Q: What are the two sequences?

A: The target is the flagellar protein FliT from Dechloromonas, possibly just one domain of it: MAEKSLLAFFEKLQEISQTMLATREDGNWDQLELLIAARSEMIRNHQDGNYPAPSPVDRQKIRVICENIQRSDKGILEDATEWRDQIRQFILK

The starting binder is a nanobody, numbered sequentially along its chain: QVQLQESGGGLVQAGGSLTLSCAVSGLTSSVYNVGWFRQAPGKEREFVAAINDLLDGTYYTDSVKGRFTISRDNAKNTVFLQMNSLKPEDTAVYYCAAKVWTSLSAYIDPSEVDYWGQGTQVTVSS

Co-folded model of the target and the binder:
């Protein structure tokens, strides 16, 4: 049974967020809506998952990823507060 | 111009295994579901399995669950179908298919396929 990693989870979130920006620039609003919904569901499912504690190096990488996502969300979403609150425990401290 | 190129088909004994590959090129920047259909002689083309090319979510028809595994190689834009425990009823031409992602499922409706491959024959002998 393969062990999940928290870094891999956030790397996928970053890929989705980068795709959201490209999708918005292309005007593909139907796919943008799907991407937003899929990311939200993925985050909700993560809150119920068990992951090994990340290494200090991985924690720093995750922090950078979260900061990048927050920046890109401001350009897409009118209100990114809910998403930011859902993942805040991985960014702060 | 979109190209879907299948490979890996052939003749195999029942109980055996094969891996099919679909090399994908030329798709737009949209997110797609990419997967496999099959058509046995005298039958309709039927859905087998598909994977979302961003989220990696998968969907399988019931008759292949537990025996077939779909996966992708991000670096090479290739989708794989690992077929284990093959049965004579798996004999068919297998087609790679791509469909712009329009729902949360990886399922692909045959009437909505945007691009088809040329097909590769899989023959499972008793």
């Amino acid at each position: 049974m393969a062990e999940k990693s928290l870094l891999a989870f956030f790397e996928k979130l970053q890929e989705i967020s980068q795709t959201m920006l490209a999708t918005r620039e292309d005007g593909n609003w139907d796919q943008l809506e799907l991407l937003i919904a899929a990311r939200s569901e993925m985050i909700r499912n993560h809150q119920d998952g068990n992951y090994p504690a990340p290494s200090p190096v991985d924690r720093q990488k995750i922090r950078v990823i979260c900061e990048n996502i927050q920046r890109s969300d401001k350009g897409i979403l009118e209100d990114a507060t809910e998403w930011r609150d859902q993942i805040r425990q991985f960014i702060l401290k | 111009q979109v190209q879907l190129q299948e490979s890996g088909g052939g003749l195999v004994q029942a109980g055996g295994s094969l891996t099919l590959s679909c090399a994908v090129s030329g798709l737009t920047s949209s997110v797609y579901n990419v997967g496999w259909f099959r058509q046995a002689p005298g039958k309709e083309r039927e859905f087998v399995a598909a994977i979302n090319d961003l989220l990696d979510g998968t969907y399988y028809t019931d008759s292949v669950k537990g025996r077939f595994t779909i996966s992708r190689d991000n670096a090479k834009n290739t989708v794989f179908l690992q077929m284990n425990s093959l049965k004579p009823e798996d004999t068919a031409v297998y087609y790679c298919a791509a469909k712009v992602w329009t729902s949360l499922s990886a399922y692909i409706d045959p009437s909505e396929v945007d691009y088809w491959g040329q097909g590769t024959q899989v023959t499972v002998s008793s």

Q: Where does it sit?

A: The site is mostly helical. It includes the target's hydrophobic I16, L34, L35 and A38, its charged K12, E15, E25 and D26, and its polar T19, N28 and Q31. All structures and binding effects here are computed, with no experimental test. Each design is compared with the reference, the best so far, initially the starting nanobody.

Q: What does V31L do in the binder's CDR1?

A: It is predicted to bind far worse. V31 packs against target Q31 and hydrogen-bonds to it through the backbone. With leucine, no reliable pose emerges, perhaps because the longer side chain lacks room.

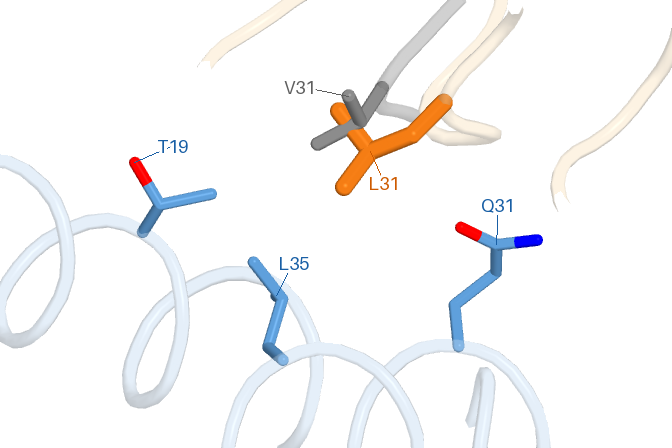
V31L beside target T19, Q31 and L35, with the old side chain gray, the new one orange and target residues blue. Dashes in these pictures mark polar contacts in a single prediction; some don't hold up in repeat predictions, and the text doesn't count them.

Q: And V31F?

A: This design is far inferior by the score. Valine's contacts with target Q31 give way to an uncertain pose, and the bulky ring may be hard to accommodate.

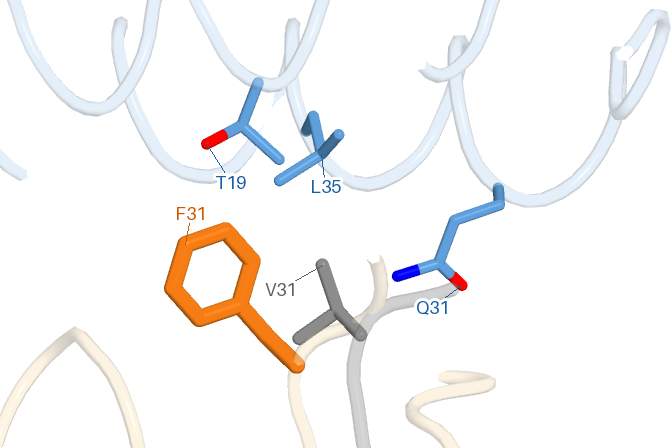
V31F with target T19, Q31 and L35.

Q: What about W101L in CDR3?

A: It is predicted to diminish binding greatly. W101 covers target L34, L35 and A38, and its backbone bonds to target Q31. The leucine design has no dependable placement, so being hydrophobic is apparently not enough here.

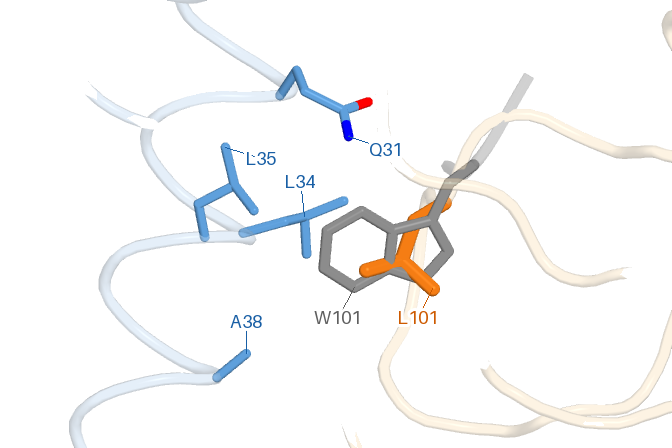
W101L with target Q31, L34, L35 and A38.

Q: How does L54M fare in CDR2?

A: Far worse binding is predicted. L54 lies against target E15, I16 and T19, with a backbone hydrogen bond to target K12. Methionine leaves the pose unresolved and may fit this patch less snugly than branched leucine.

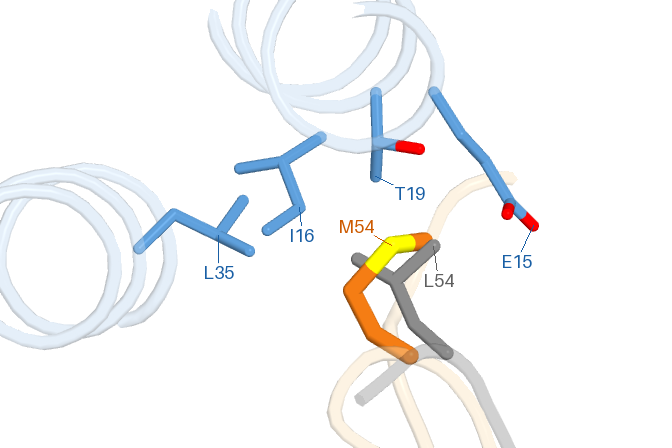
L54M with target E15, I16, T19 and L35.

Q: Suppose V31L is combined with V100K in CDR3?

A: The pair is inferior by the score, though less so than V31L alone. V31 bonds to target Q31, while V100 only grazes it. The new pose is too uncertain to explain the smaller loss.

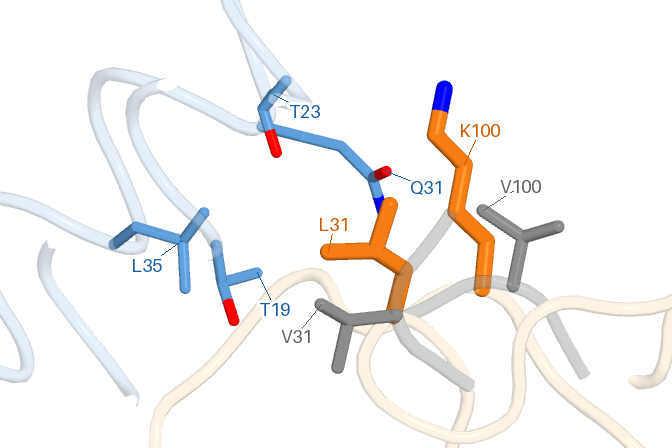
V31L and V100K with target T19, T23, Q31 and L35.

Q: What happens with L54K and L55I?

A: The design is about level by the score, so the reference stays. The nanobody adopts a different pose, however. L54's contacts are gone, as is L55's packing on target I16 and A38. K54 merely brushes target L34, and I55 brushes target Q31 and L34. The tie therefore says little about whether these residues suit the original pose.

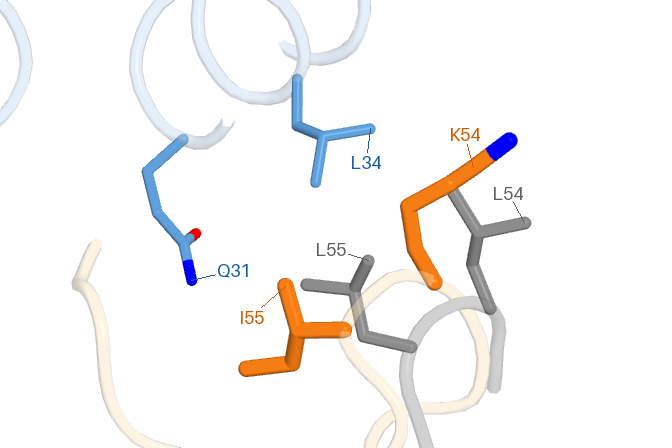
L54K and L55I with target Q31 and L34, the old binder laid onto the new pose.

Q: And V100S with W101M?

A: This pair is predicted to boost binding and becomes the reference. S100 hydrogen-bonds to target Q31, which valine hardly reached. M101 keeps the backbone bond to that glutamine and the packing on target L34 and L35, trading contact with target A38 for packing on Q31. Binder V31 also shifts its packing from target Q31 to L35. A hydroxyl suits glutamine's amide, and flexible methionine may mold to the helix, but neither edit can be credited alone.

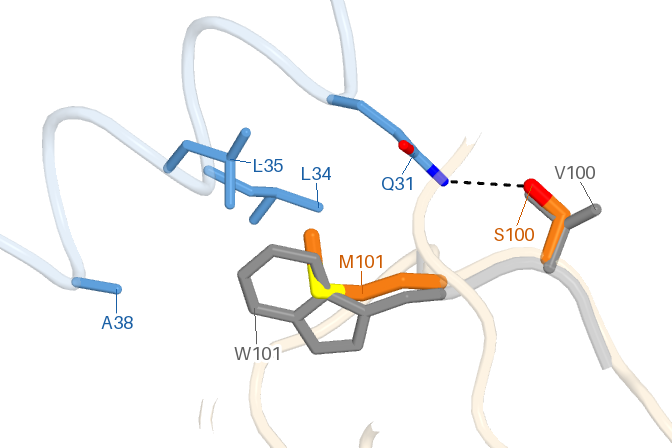
W101M and V100S with target Q31, L34, L35 and A38.

Q: What does S29R do in CDR1?

A: It is superior by the score and is carried forward with V100S and W101M. In the preceding reference, S29 only skims target D26. Arginine packs on target A22 and forms salt bridges with E25 and D26. Its long, positively charged side chain complements this acidic patch, which probably explains the gain.

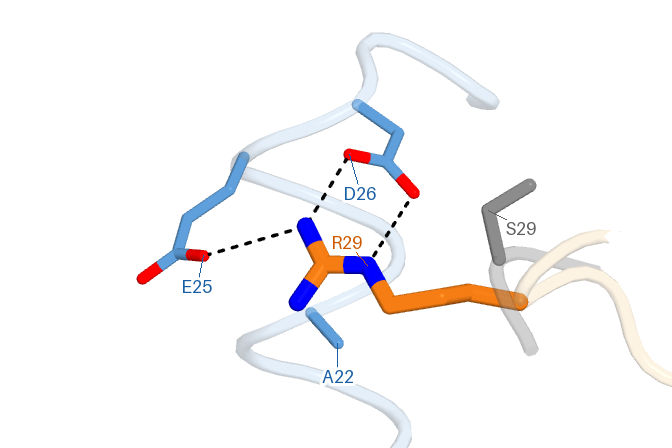
S29R with target A22, E25 and D26.

Q: How does L54M fare on this reference?

A: It is predicted to bind far worse. Methionine keeps leucine's backbone bond to target K12 and its packing on E15, I16 and T19, but neighboring binder L55 loses contact with target L35. That hints at a disturbed loop, though the contacts hardly account for so large a drop.

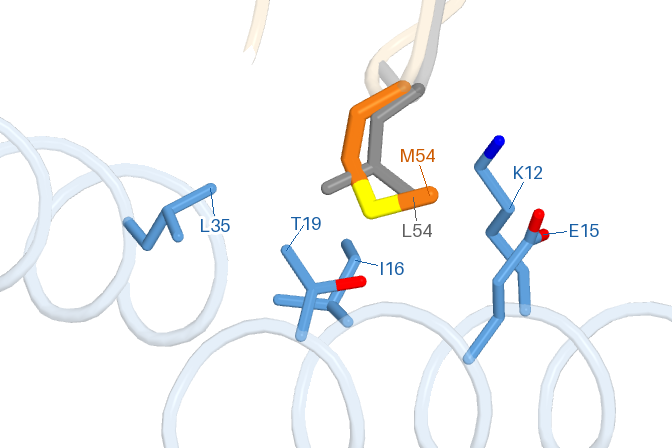
L54M with target K12, E15, I16, T19 and L35.

Q: What about D56N in CDR2?

A: The edit is predicted to diminish binding sharply. D56 forms a salt bridge with target K12, whereas neutral asparagine scarcely meets it, and binder L55 again loses target L35. As the two side chains are similar in size, the negative charge is probably what matters. It may also offset binder framework residue R72, a positive charge close to that same lysine.

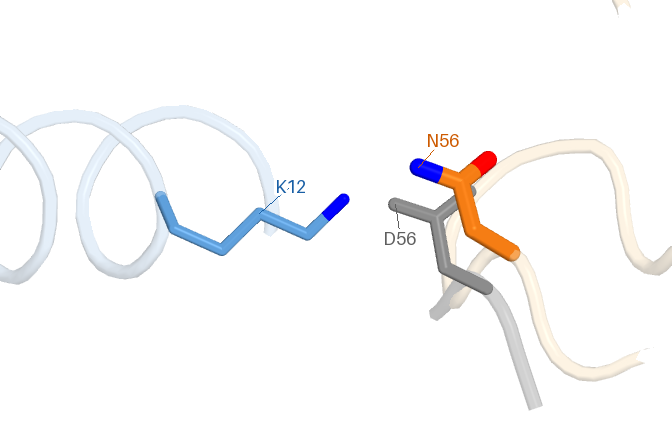
D56N with target K12.

Q: And L55I together with S111D in CDR3?

A: The design is predicted to bind worse. L55 packs on target I16, L35 and A38, while isoleucine, branching nearer the backbone, retains only A38. Position 111 makes no consistent target contact with either side chain. Lost packing is the likelier cause, although an effect of S111D cannot be excluded.

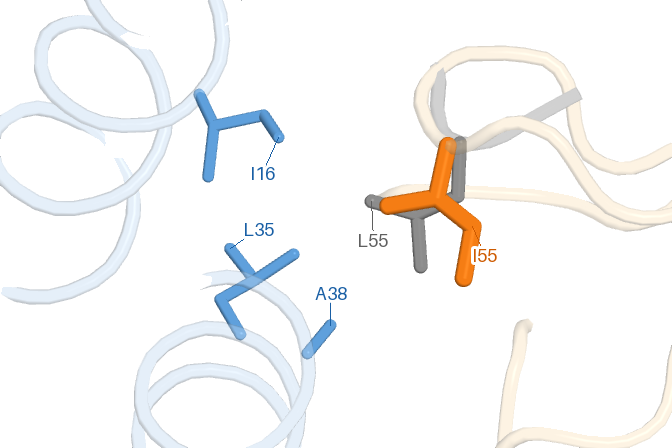
L55I with target I16, L35 and A38.

Q: What comes of L54Y with T102G in CDR3?

A: They are far inferior by the score. L54 packs on the target helix around I16, and T102 lightly touches target L34. No credible pose remains after the edits. Tyrosine may crowd the helix, or glycine may loosen CDR3.

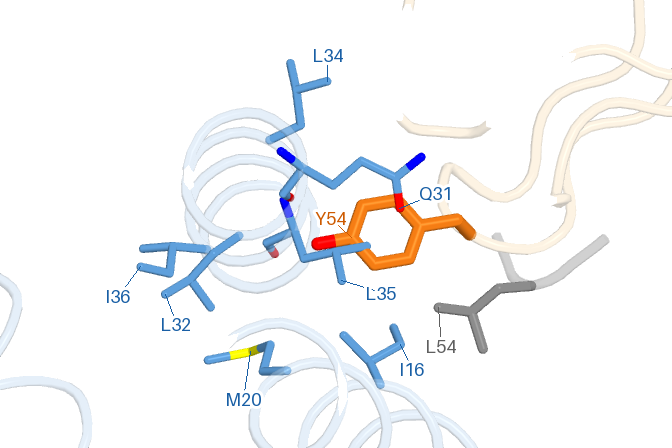
L54Y with target I16, M20, Q31, L32, L34, L35 and I36, the variant laid onto the earlier design's pose.

Q: How about D56R with T102D?

A: Much worse binding is predicted. D56 pairs with target K12 and T102 grazes target L34, but the edited nanobody has no clear placement. Arginine would set a positive charge against that lysine, and aspartate would bring a charge near a hydrophobic side chain. Either could contribute.

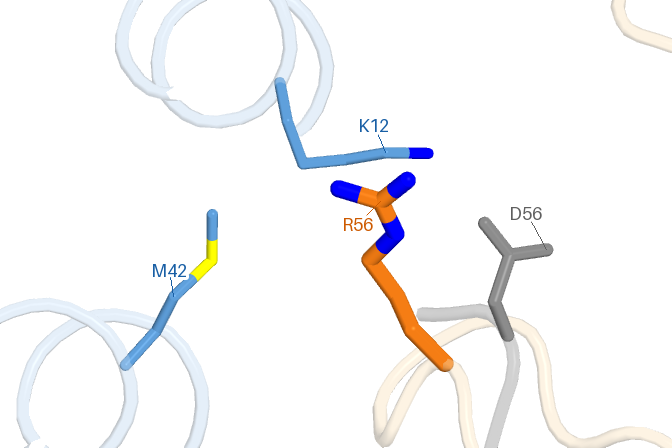
D56R with target K12 and M42, the variant laid onto the earlier design's pose.

Q: And V31Y with T102S?

A: By the score, this design is far inferior. V31 bonds to target Q31 and packs on target L35, while T102 has only its faint contact with target L34. The new pose is unreliable. Crowding by tyrosine would agree with the other enlargements of V31, but T102S may play a part.

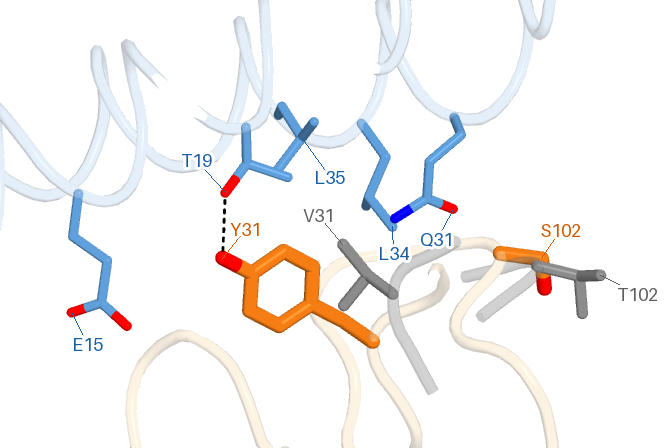
V31Y and T102S with target E15, T19, Q31, L34 and L35.

Q: What do R29G and V31F do together?

A: They are predicted to diminish binding greatly, and no convincing pose is found. Glycine cannot supply R29's salt bridges to target E25 and D26, and phenylalanine puts a ring where valine fits against target L35. Their shares of the loss cannot be separated.

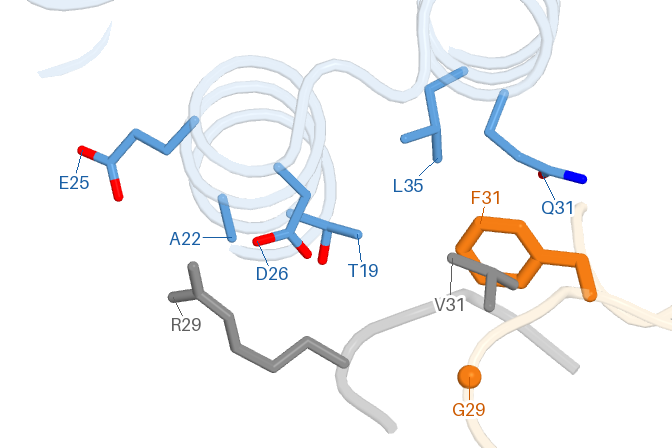
V31F and R29G with target T19, A22, E25, D26, Q31 and L35.

Q: What about R29M?

A: It is predicted to bind far worse, with an uncertain pose. Methionine is long enough that it might pack on target A22 as arginine does, but it cannot form salt bridges with target E25 and D26. This suggests that arginine's advantage depends on its charge.

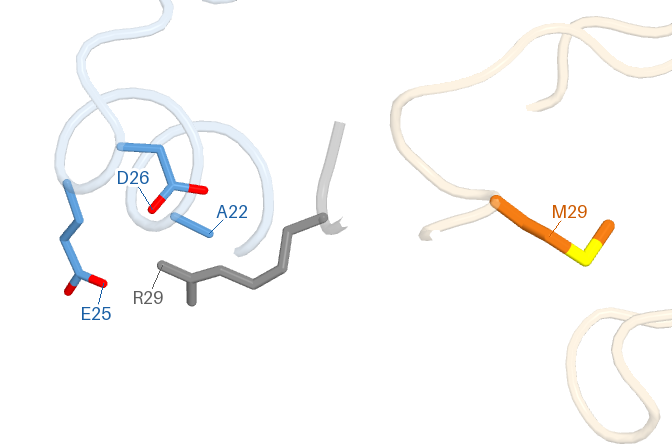
R29M with target A22, E25 and D26, the variant laid onto the earlier design's pose.

Q: And S30G in CDR1 with L54F?

A: The combination is far inferior by the score. In the reference, S30 only skirts target N28 and Q31, while L54 rests on target E15, I16 and T19. The edits leave no trustworthy pose. The ring may fit poorly, though glycine could also make CDR1 too flexible.

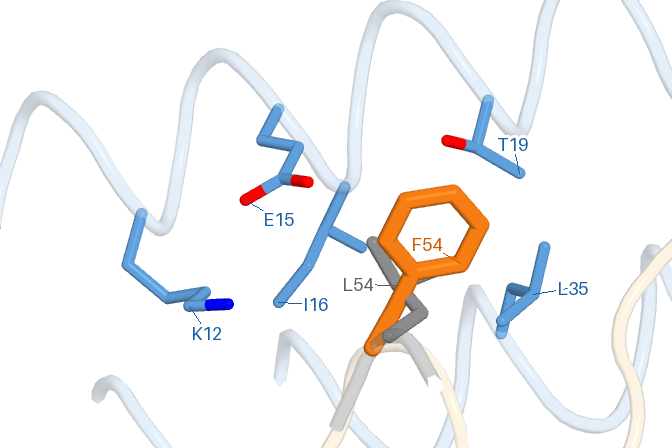
L54F with target K12, E15, I16, T19 and L35, the variant laid onto the earlier design's pose.

Q: What does S100L do?

A: Predicted binding is essentially unchanged, and the reference keeps serine. Leucine gives up the hydrogen bond to target Q31 and makes only glancing contact with it. That bond thus seems dispensable, which hints, without proving it, that W101M mattered more in the earlier pair.

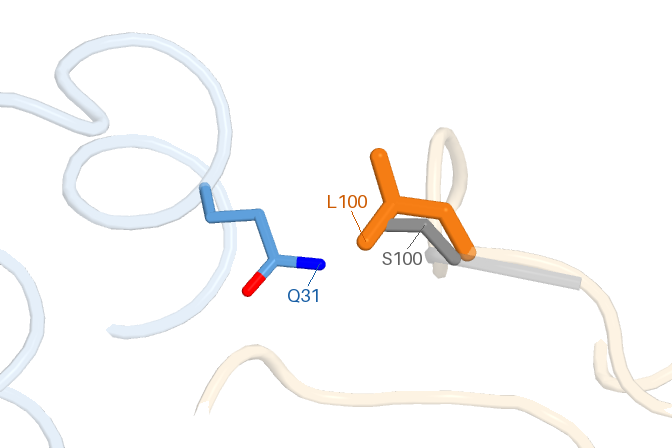
S100L with target Q31.

Q: How do L54W and L55F fare?

A: They are predicted to bind much worse. The two leucines together cover target E15, I16, T19, L35 and A38, whereas the aromatic pair yields no settled pose. Adjacent rings may be too bulky for this helical surface.

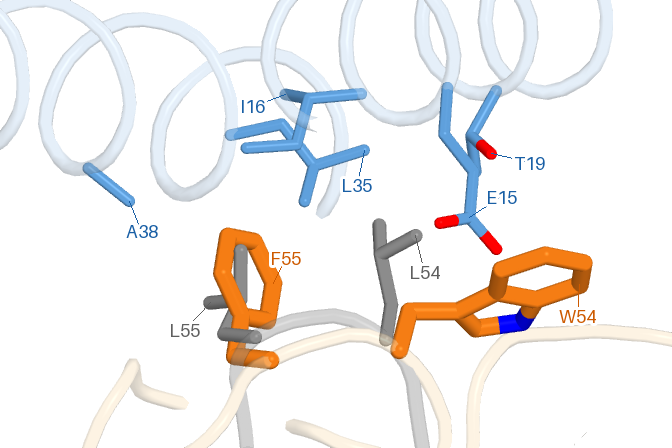
L54W and L55F with target E15, I16, T19, L35 and A38, the variant laid onto the earlier design's pose.

Q: Which design is best overall?

A: The one carrying S29R, V100S and W101M. It is predicted to bind far better than the start, with moderate confidence in its modeled interface: QVQLQESGGGLVQAGGSLTLSCAVSGLTRSVYNVGWFRQAPGKEREFVAAINDLLDGTYYTDSVKGRFTISRDNAKNTVFLQMNSLKPEDTAVYYCAAKSMTSLSAYIDPSEVDYWGQGTQVTVSS

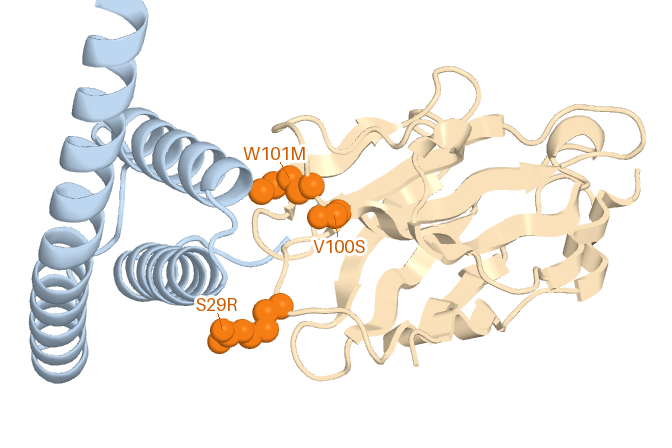
The whole final complex, with the target pale blue, the binder pale orange and side chains that differ from the start as orange spheres.

Q: What does this target want from a binder?

A: The predictions favor a fitted hydrophobic center flanked by complementary charges. The binder's V31, L54, L55, M101 and L104 form that center, together covering target I16, T19, L34, L35 and A38. Backbone hydrogen bonds tie binder positions 31 and 101 to target Q31, and position 54 to target K12. Binder position 29 favors arginine, facing target E25 and D26, while position 56 favors aspartate, facing target K12. Position 100 accepts serine or leucine.

In this pose, the predictions favor keeping a small valine at binder position 31, leucines at 54 and 55, and methionine, alongside S100, at 101. They argue against larger side chains at 31, methionine or aromatic rings at 54, leucine at 101, and removing the charge at 29 or 56.